# Minibinder mutants against a PF10052 family protein

The target is a PF10052 family protein from Bacteriovoracales.

Target sequence: MSEELSLPEQLKSQIDRAHWKLLEDHHKRGALLLVSLTEDLVDVGVAIAQDNVQKIKELLDNGHLIRTTEELVAGFDKEENLEFNFIIIQPYVLIQNVKESEDMQ

Starting binder sequence: QNEEERRRRMRIIFIAFLMEFVAIRQKRKKNGKEEESDEEFFKEAVEMYKEKKNPEELKEFFKEMLEKLENQ

Computed backbone of the complex, before any changes:
């Protein structure tokens, strides 16, 4: 039997990629959060899942975690073939732009 | 009572508060109104989040806190 995965390992295995059009409804319901490329998407998900209040506040304060706005989404709608990496921490969907190194692969 | 559902609802309420708190404080900073005392709202909110067991009471408390912060 394998050991249970840690929360970070569980979230890492759940990372998926989606075209913006598949994600836009989450913005409409107010549940879409954008994570800066400077952050590890899994680390942010762990912070939210474990109620790490101080980390969440830091991420919000420095702009590394934001709720999507109509202005931001309008920009996404203009980009052809825009994709994001995402994870779900109910009720939120955390998205992050695909990193430059991922695109080169 | 479903304790897991209560905890989830409390989390939703608190994260919504944090997002609004930060947005208001950033707006206050842009308008030159930011004060060091703004951080006391956050500390109080954290204490309330740890102590409250009723999501509706927490939500009302946070609504009042955010109104005070925004109207300063």
């Amino acid at each position: 039997m394998s050991e249970e995965l840690s929360l970070p390992e569980q979230l890492k295995s759940q990372i998926d990629r989606a075209h913006w059009k598949l994600l836009e409804d989450h913005h409409k319901r107010g549940a879409l959060l954008l994570v800066s490329l400077t952050e590890d998407l899994v680390d942010v998900g762990v912070a939210i899942a474990q109620d790490n209040v101080q980390k969440i506040k830091e991420l919000l304060d420095n702009g590394h975690l934001i709720r999507t706005t109509e202005e931001l989404v309008a920009g996404f709608d203009k980009e052809e073939n825009l994709e994001f990496n995402f994870i779900i921490i109910q009720p939120y969907v955390l998205i992050q732009n695909v990193k430059e190194s991922e695109d080169m692969q | 009572q479903n304790e897991e559902e209560r905890r989830r609802r409390m989390r939703i309420i608190f994260i919504a508060f944090l997002m609004e708190f930060v947005a208001i404080r950033q707006k206050r900073k842009k308008n030159g109104k930011e004060e060091e005392s703004d951080e006391e709202f956050f500390k109080e909110a954290v204490e309330m989040y740890k102590e409250k067991k009723n999501p509706e009471e927490l939500k009302e408390f946070f609504k009042e806190m955010l109104e005070k912060l925004e109207n300063q």

Every structure here is modeled, and every binding outcome is predicted from the modeled interface rather than measured.

## 1. F21R+R25E

Both mutations lie in the binder's first helix, where F21 grazes target K57 and R25 forms a salt bridge with target D61 while sitting near the like charge of K57. The binder bearing F21R+R25E is predicted to greatly underperform the starting design.

The mutant cannot be placed reliably on the target, so its contacts are unknown. R21 might be repelled by target K57 and E25 by target D61, but this pair cannot separate the two effects. The starting design is kept.

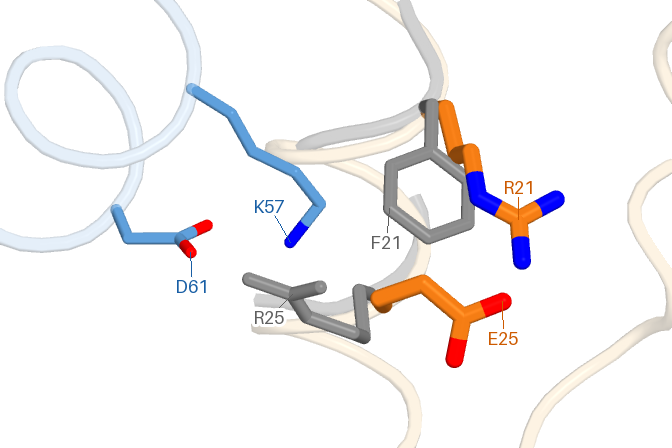
F21R and R25E near target K57 and D61, with old side chains in gray, new ones in orange and target residues in blue. Dashes in these pictures mark polar contacts in a single prediction; the text follows the consensus of the predictions, so the two can differ.

## 2. I12G+V22I+K52S

In the binder's first helix, I12 rests against target P91 and V22 against target L60 and D61, while binder loop residue K52 has no steady contact. Introducing I12G+V22I+K52S is predicted to raise affinity greatly.

G12 makes a backbone hydrogen bond to target Y92, I22 keeps the valine's partners, and S52 stays free. Binder R8 now meets target Q90, and binder R11 gains contact with target P91 and a hydrogen bond to the Q90 backbone. Removing the side chain at position 12 may let the helix settle closer to this target loop, although no single mutation can be credited. All three are carried forward.

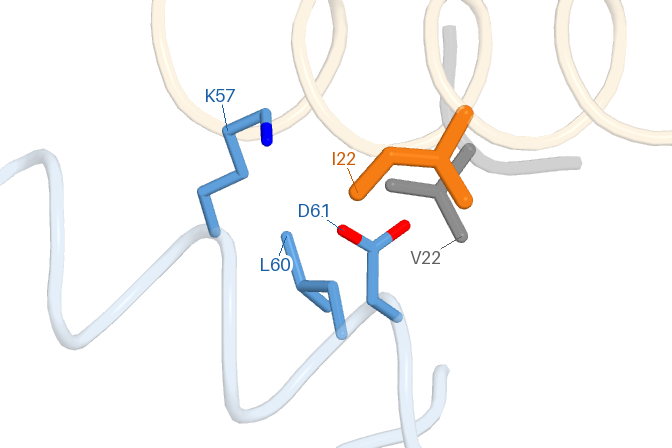
V22I with target K57, L60 and D61.

## 3. Y49L+K50E

In the binder's second helix, Y49 lies against target D51 and hydrogen-bonds to it, whereas K50 has no lasting partner. The prediction for Y49L+K50E is much poorer binding than with the best design so far.

Neither new residue holds a target contact. Despite some gains elsewhere, binder R11 loses target I89 and P91, and binder L18 loses target I56. Leucine lacks a hydroxyl to offer the aspartate, which plausibly contributes, though the charge reversal may also matter. Both mutations are dropped.

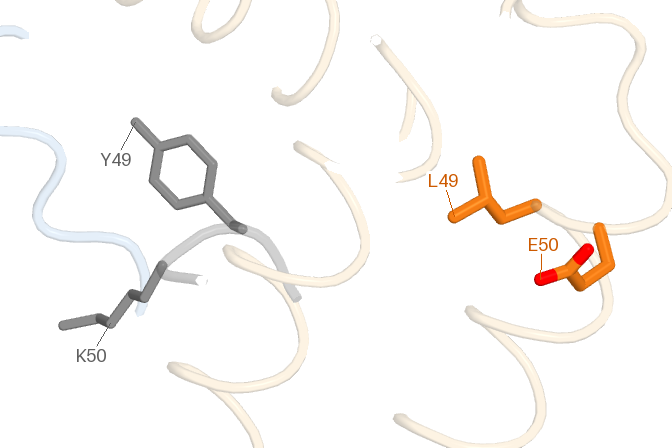
Y49L and K50E, with the old binder laid onto the new pose and no target residue close enough to draw.

## 4. G12P

Binder G12 touches the target through its backbone hydrogen bond to Y92. Swapped into the best design so far, G12P is predicted to impair binding severely.

P12 retains that bond and adds contact with target P91 and Y92. Binder R11 gains polar interactions with target I48 and D51 but loses P91, and binder I15 loses target I48. The ring may crowd a close approach or strain the helix, outweighing the added contacts. Glycine stays.

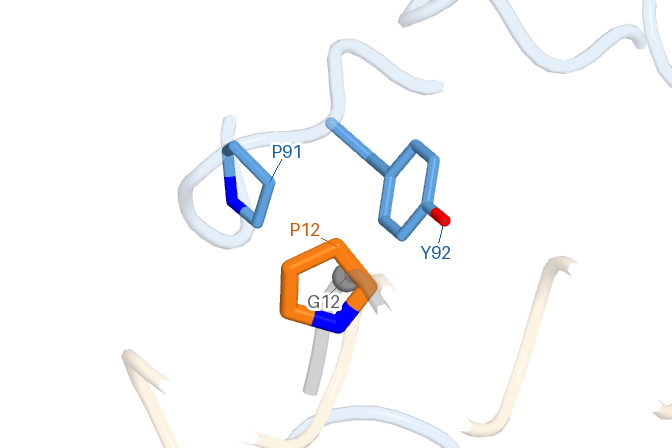
G12P with target P91 and Y92.

## 5. R8Y

R8, early in the binder's first helix, leans on Q90 in a target loop. Following R8Y, the complex is predicted to be more stable.

Y8 contacts the same glutamine, while binder Y49 gains target V53 and binder R11 loses target I89. A flat, less flexible aromatic side chain may cover Q90 better than arginine does. R8Y joins the best design so far.

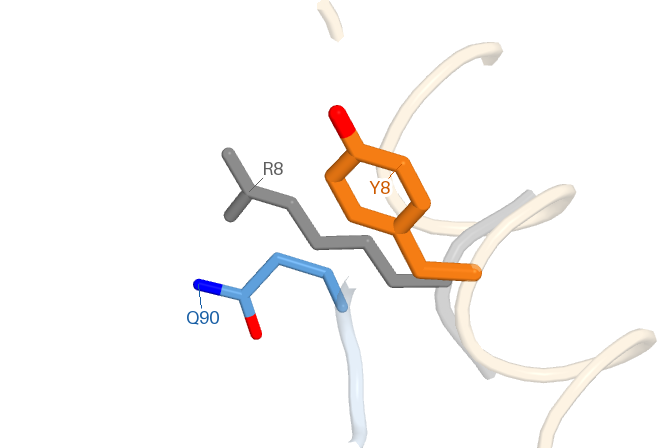
R8Y with target Q90.

## 6. R11D+F14M

Binder R11 lies against target I48 and P91 and hydrogen-bonds to the backbones of target A49 and Q90, while binder F14 covers target V53. The R11D+F14M mutant is expected to lose a great deal of affinity.

D11 only brushes target P91, whereas M14 still reaches V53. Aspartate is short and cannot donate hydrogen bonds to backbone carbonyls, so it is the likelier cause, although methionine may also replace the ring imperfectly. Neither mutation is kept.

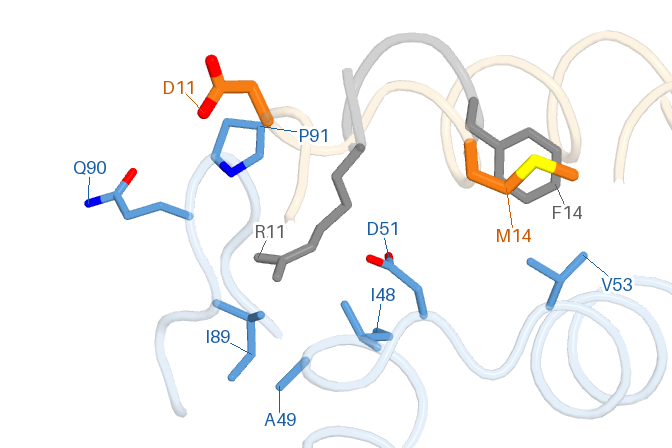
R11D and F14M with target I48, A49, D51, V53, I89, Q90 and P91.

## 7. A16E+Q26R

In the binder's first helix, A16 makes only glancing contact with target R67 and Y92, as does Q26 with target D61. The binder bearing A16E+Q26R is predicted to outperform the best design so far.

E16 forms a salt bridge with target R67, and R26 hydrogen-bonds to the backbone of target D61. Binder R25 also no longer sits close to target K57. Longer side chains appear to turn marginal contacts into useful polar ones, though their separate shares are unknown. Both are carried forward.

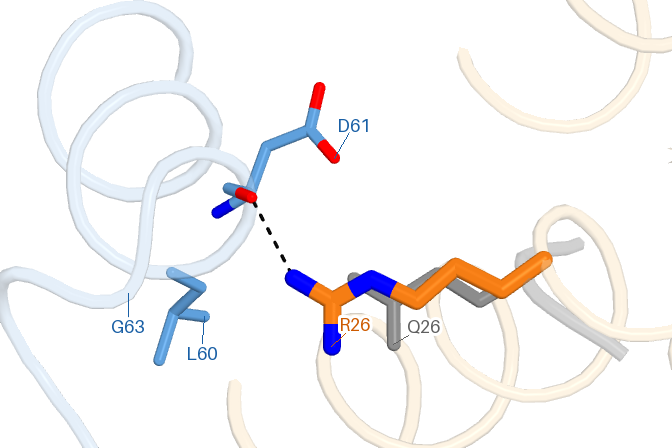
Q26R with target L60, D61 and G63.

## 8. R11V+E39S

Binder R11 spans target I48, A49, Q90 and P91, and E39 in the binder's second helix forms a salt bridge with target K57. Introducing R11V+E39S is predicted to lower affinity.

V11 retains only target P91, and S39 has no steady contact. Binder R25 pairs with target D61 again but also returns to the vicinity of K57. As with aspartate, losing the arginine's reach and hydrogen bonds probably hurts, and the missing salt bridge may add to the cost. The pair is discarded.

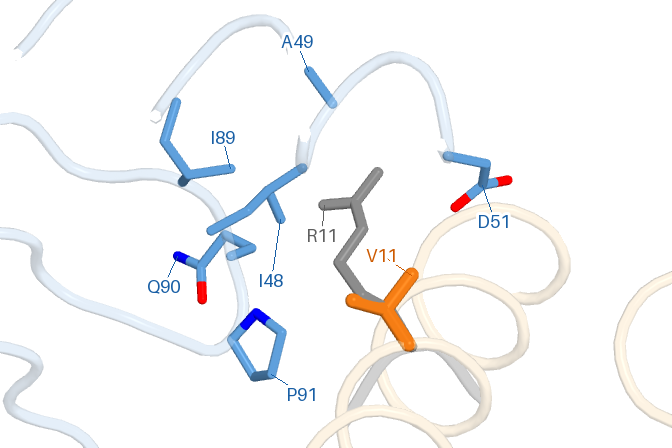
R11V with target I48, A49, D51, I89, Q90 and P91.

## 9. V46A

V46, in the binder's second helix, sits against V53 on a target helix. For V46A, the predicted result is far poorer binding.

A46 no longer reaches the target. Binder E39 also loses target K57 and binder Y49 loses target D51, while new contacts arise along the first helix. This pattern suggests that the valine's hydrophobic bulk helps seat the whole second helix. V46 is retained.

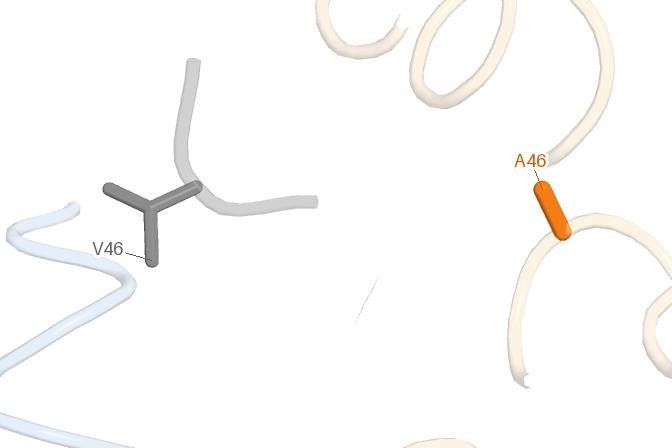
V46A, with the old binder laid onto the new pose and no target residue near enough to show.

## 10. Q1S+F21M+R25E

In the best design so far, N-terminal Q1 and first-helix R25 have no steady target contact, and F21 just skims target K57. Swapped in together, Q1S+F21M+R25E leaves predicted binding about the same.

M21 lies against target K57, while S1 and E25 remain unpaired. Binder L18 loses target I56, and binder E39 loses its salt bridge to K57. These changes may offset one another or simply matter little. The mutations are not adopted.

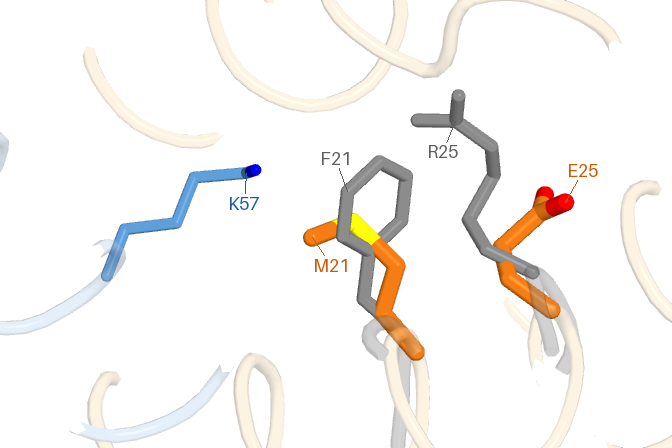
F21M and R25E with target K57.

## 11. I15K+F21I+F42L

Binder I15 rests on target Y92, binder F21 lightly touches target K57, and F42 in the binder's second helix covers target V53 and K57. Following I15K+F21I+F42L, the complex is predicted to be much less stable.

No dependable binding geometry emerges. Placing a charge at the hydrophobic position 15 is a plausible cause, as is shrinking F42, but the mutations are not isolated. None is kept.

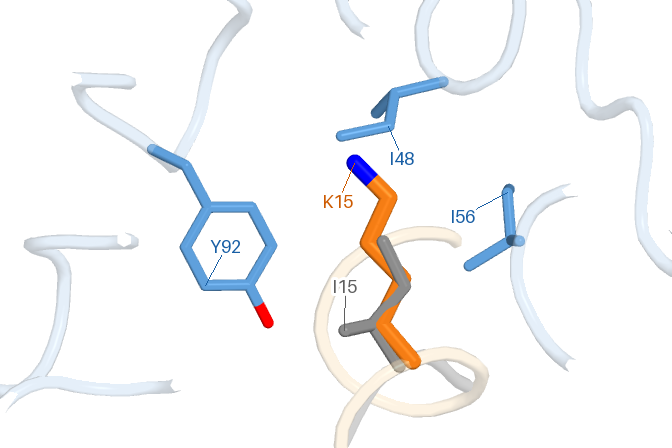
I15K with target I48, I56 and Y92, the mutant laid onto the earlier design's pose.

## 12. E16S+E20R

Binder E16 forms a salt bridge with target R67, while E20, one helical turn away, now has no steady partner. The E16S+E20R mutant is expected to suffer a large loss of affinity.

Its position on the target is too uncertain to assign contacts. Earlier designs manage with alanine at position 16, so the lost bridge alone seems an incomplete explanation. Removing both acids and adding an arginine may make this face repel target R67. Both glutamates stay.

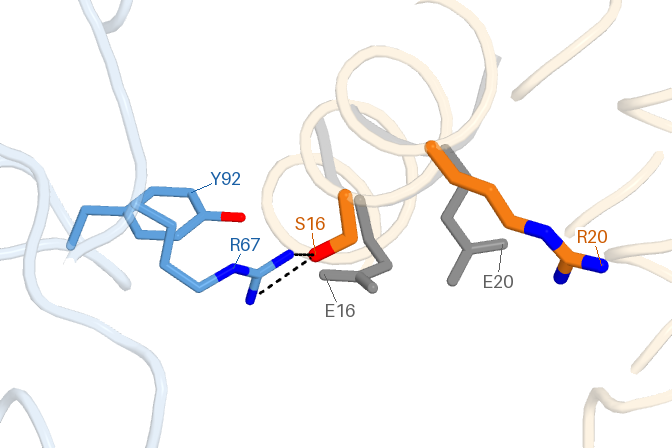
E16S and E20R with target R67 and Y92.

## 13. Q1S

Q1, at the binder's N-terminus, makes no lasting contact with the target. The binder bearing Q1S is predicted to perform much like the best design so far.

S1 is equally uninvolved, as expected for a polar residue away from the interface. The mutation is not carried forward.

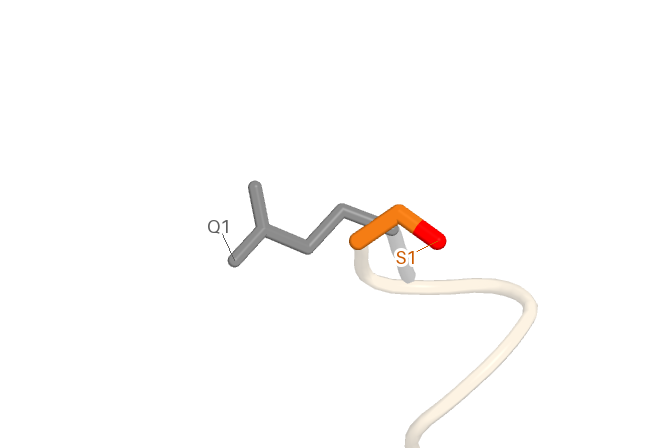
Q1S, with no target residue close enough to draw.

## 14. R25E+E60A

Neither R25 in the binder's first helix nor E60 in its third holds a steady target contact. Introducing R25E+E60A keeps predicted affinity roughly unchanged.

A60 stays clear of the target. E25 forms a salt bridge with target K57 but sits near the like charge of target D61. Binder F21 and I22 gain contact with K57 as binder E39 loses its bridge, so the exchange may be about even. The tolerance of R25E here and in mutant 10 points toward F21R as the problem in mutant 1, although the background differs. Neither mutation is adopted.

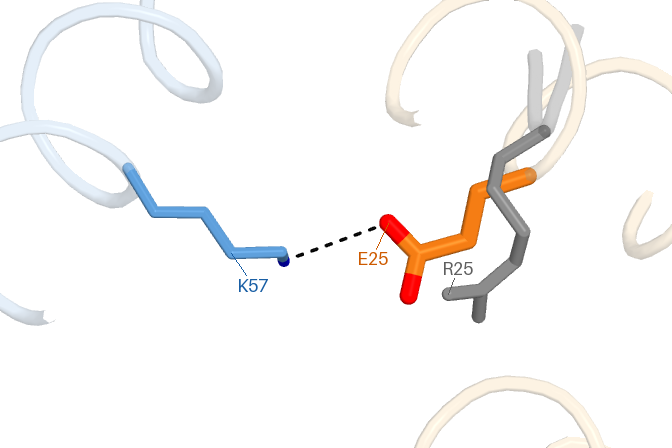
R25E with target K57.

## 15. I15Q+Y49I

Binder I15 contacts target Y92, and binder Y49 touches and hydrogen-bonds to target D51. The predicted outcome of I15Q+Y49I is much weaker binding.

The model offers no trustworthy placement for this mutant. Glutamine makes a hydrophobic contact site polar, and isoleucine cannot hydrogen-bond to the aspartate, so either could be responsible. Both are dropped.

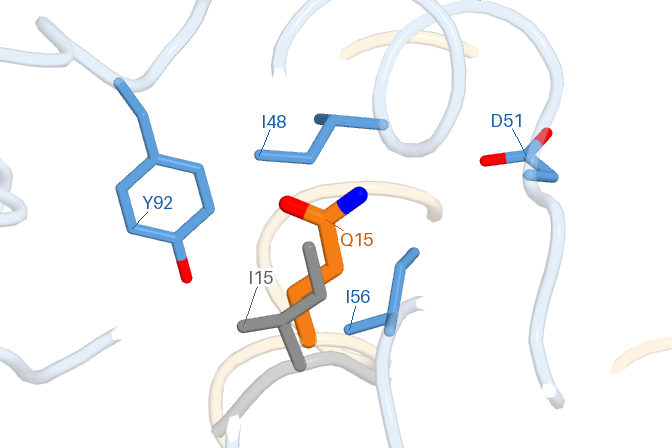
I15Q with target I48, D51, I56 and Y92.

## 16. I22N+R26H

Binder I22 lies against target L60 and D61, and binder R26 hydrogen-bonds to the D61 backbone. Swapped into the best design so far, I22N+R26H is predicted to impair binding.

N22 hydrogen-bonds to target D61 but gives up L60, H26 has no steady contact, and binder R25 again approaches target K57. The new bond apparently cannot repay the lost hydrophobic contact and arginine reach. I22 and R26 remain.

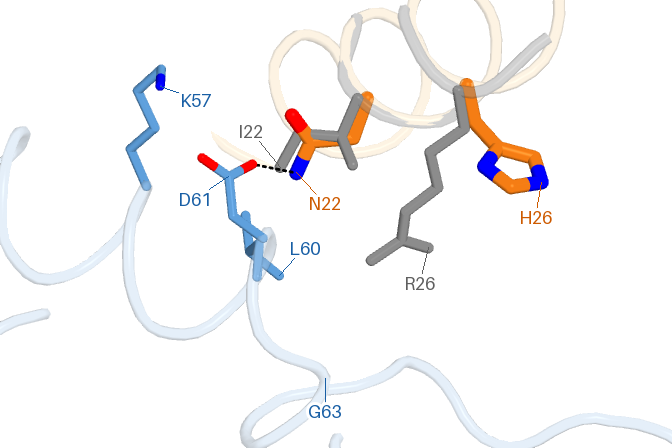
I22N and R26H with target K57, L60, D61 and G63.

## 17. F14A+F21Q

Binder F14 covers target V53, while binder F21 is only marginally in touch with target K57. Following F14A+F21Q, predicted stability of the complex falls sharply.

Neither new residue engages the target steadily. New polar contacts form elsewhere, but binder V46 loses target V53, Y49 loses its hydrogen bond to target D51, and E39 loses target K57. Uncovering V53 is a likely cause, though F21Q may contribute. The pair is rejected.

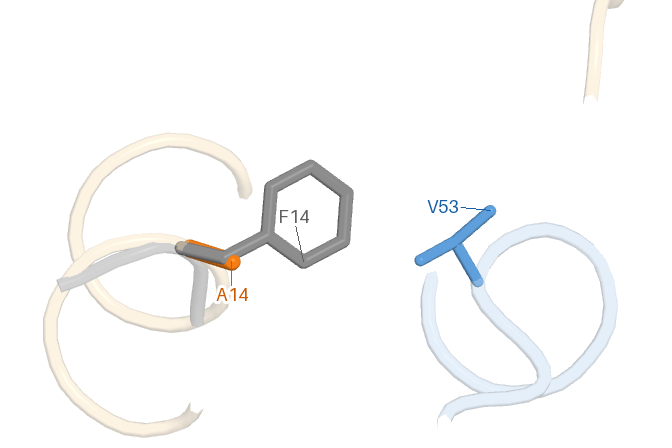
F14A with target V53.

## 18. I15Y+E39L+Y49H

Binder I15 meets target Y92, E39 pairs with target K57, and Y49 hydrogen-bonds to target D51. The I15Y+E39L+Y49H mutant is predicted to lose much of its affinity.

Y15 reaches target V53 and I56 as well as Y92, but L39 and H49 hold no contacts. Binder L18 loses target I56, F42 loses target K57, and V46 loses target V53. The larger ring may displace its neighbors just as the second helix loses its polar anchors. None of the mutations is kept.

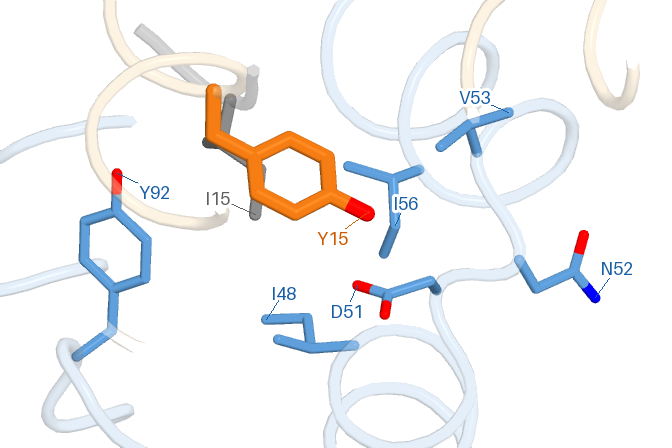
I15Y with target I48, D51, N52, V53, I56 and Y92.

## What the predictions favor

The best design overall is mutant 7, which carries R8Y+I12G+A16E+V22I+Q26R+K52S. It has a confidently modeled interface and is predicted to bind far better than the starting design.

Final binder sequence: QNEEERRYRMRGIFIEFLMEFIAIRRKRKKNGKEEESDEEFFKEAVEMYKESKNPEELKEFFKEMLEKLENQ

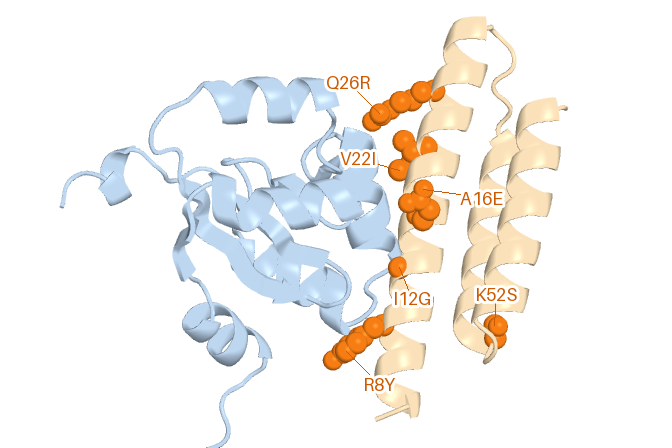
The whole final complex, with the target in pale blue, the binder in pale orange and side chains that differ from the start as orange spheres.

The predictions favor a hydrophobic center built from two binder helices. Binder F14, F42 and V46 surround target V53, while L18, M19 and I22 cover the patch formed by target I56 and L60, and I15 meets target Y92. Even the small truncation V46A is costly. Position 15 appears to need a medium-sized aliphatic side chain, although its replacements all come with other mutations.

Near target Q90, P91 and Y92, the favored binder has an aromatic residue at position 8, a long hydrogen-bond donor such as R11, and glycine at position 12. Around the edges, it places E16 at target R67, R26 at the target D61 backbone and the hydroxyl of Y49 at target D51. Binder E39 pairs with target K57, but that bridge can be lost with little predicted change, and binder positions 1, 25 and 60 tolerate the substitutions tried.

The predictions argue against proline at binder position 12, short side chains at 11, removal of the tyrosine at 49, and smaller or polar residues in the hydrophobic center. Added positive charge facing target R67, or at binder position 21 beside target K57, also looks unfavorable. Added contacts do not by themselves improve predicted binding, especially when they come at the expense of these central ones.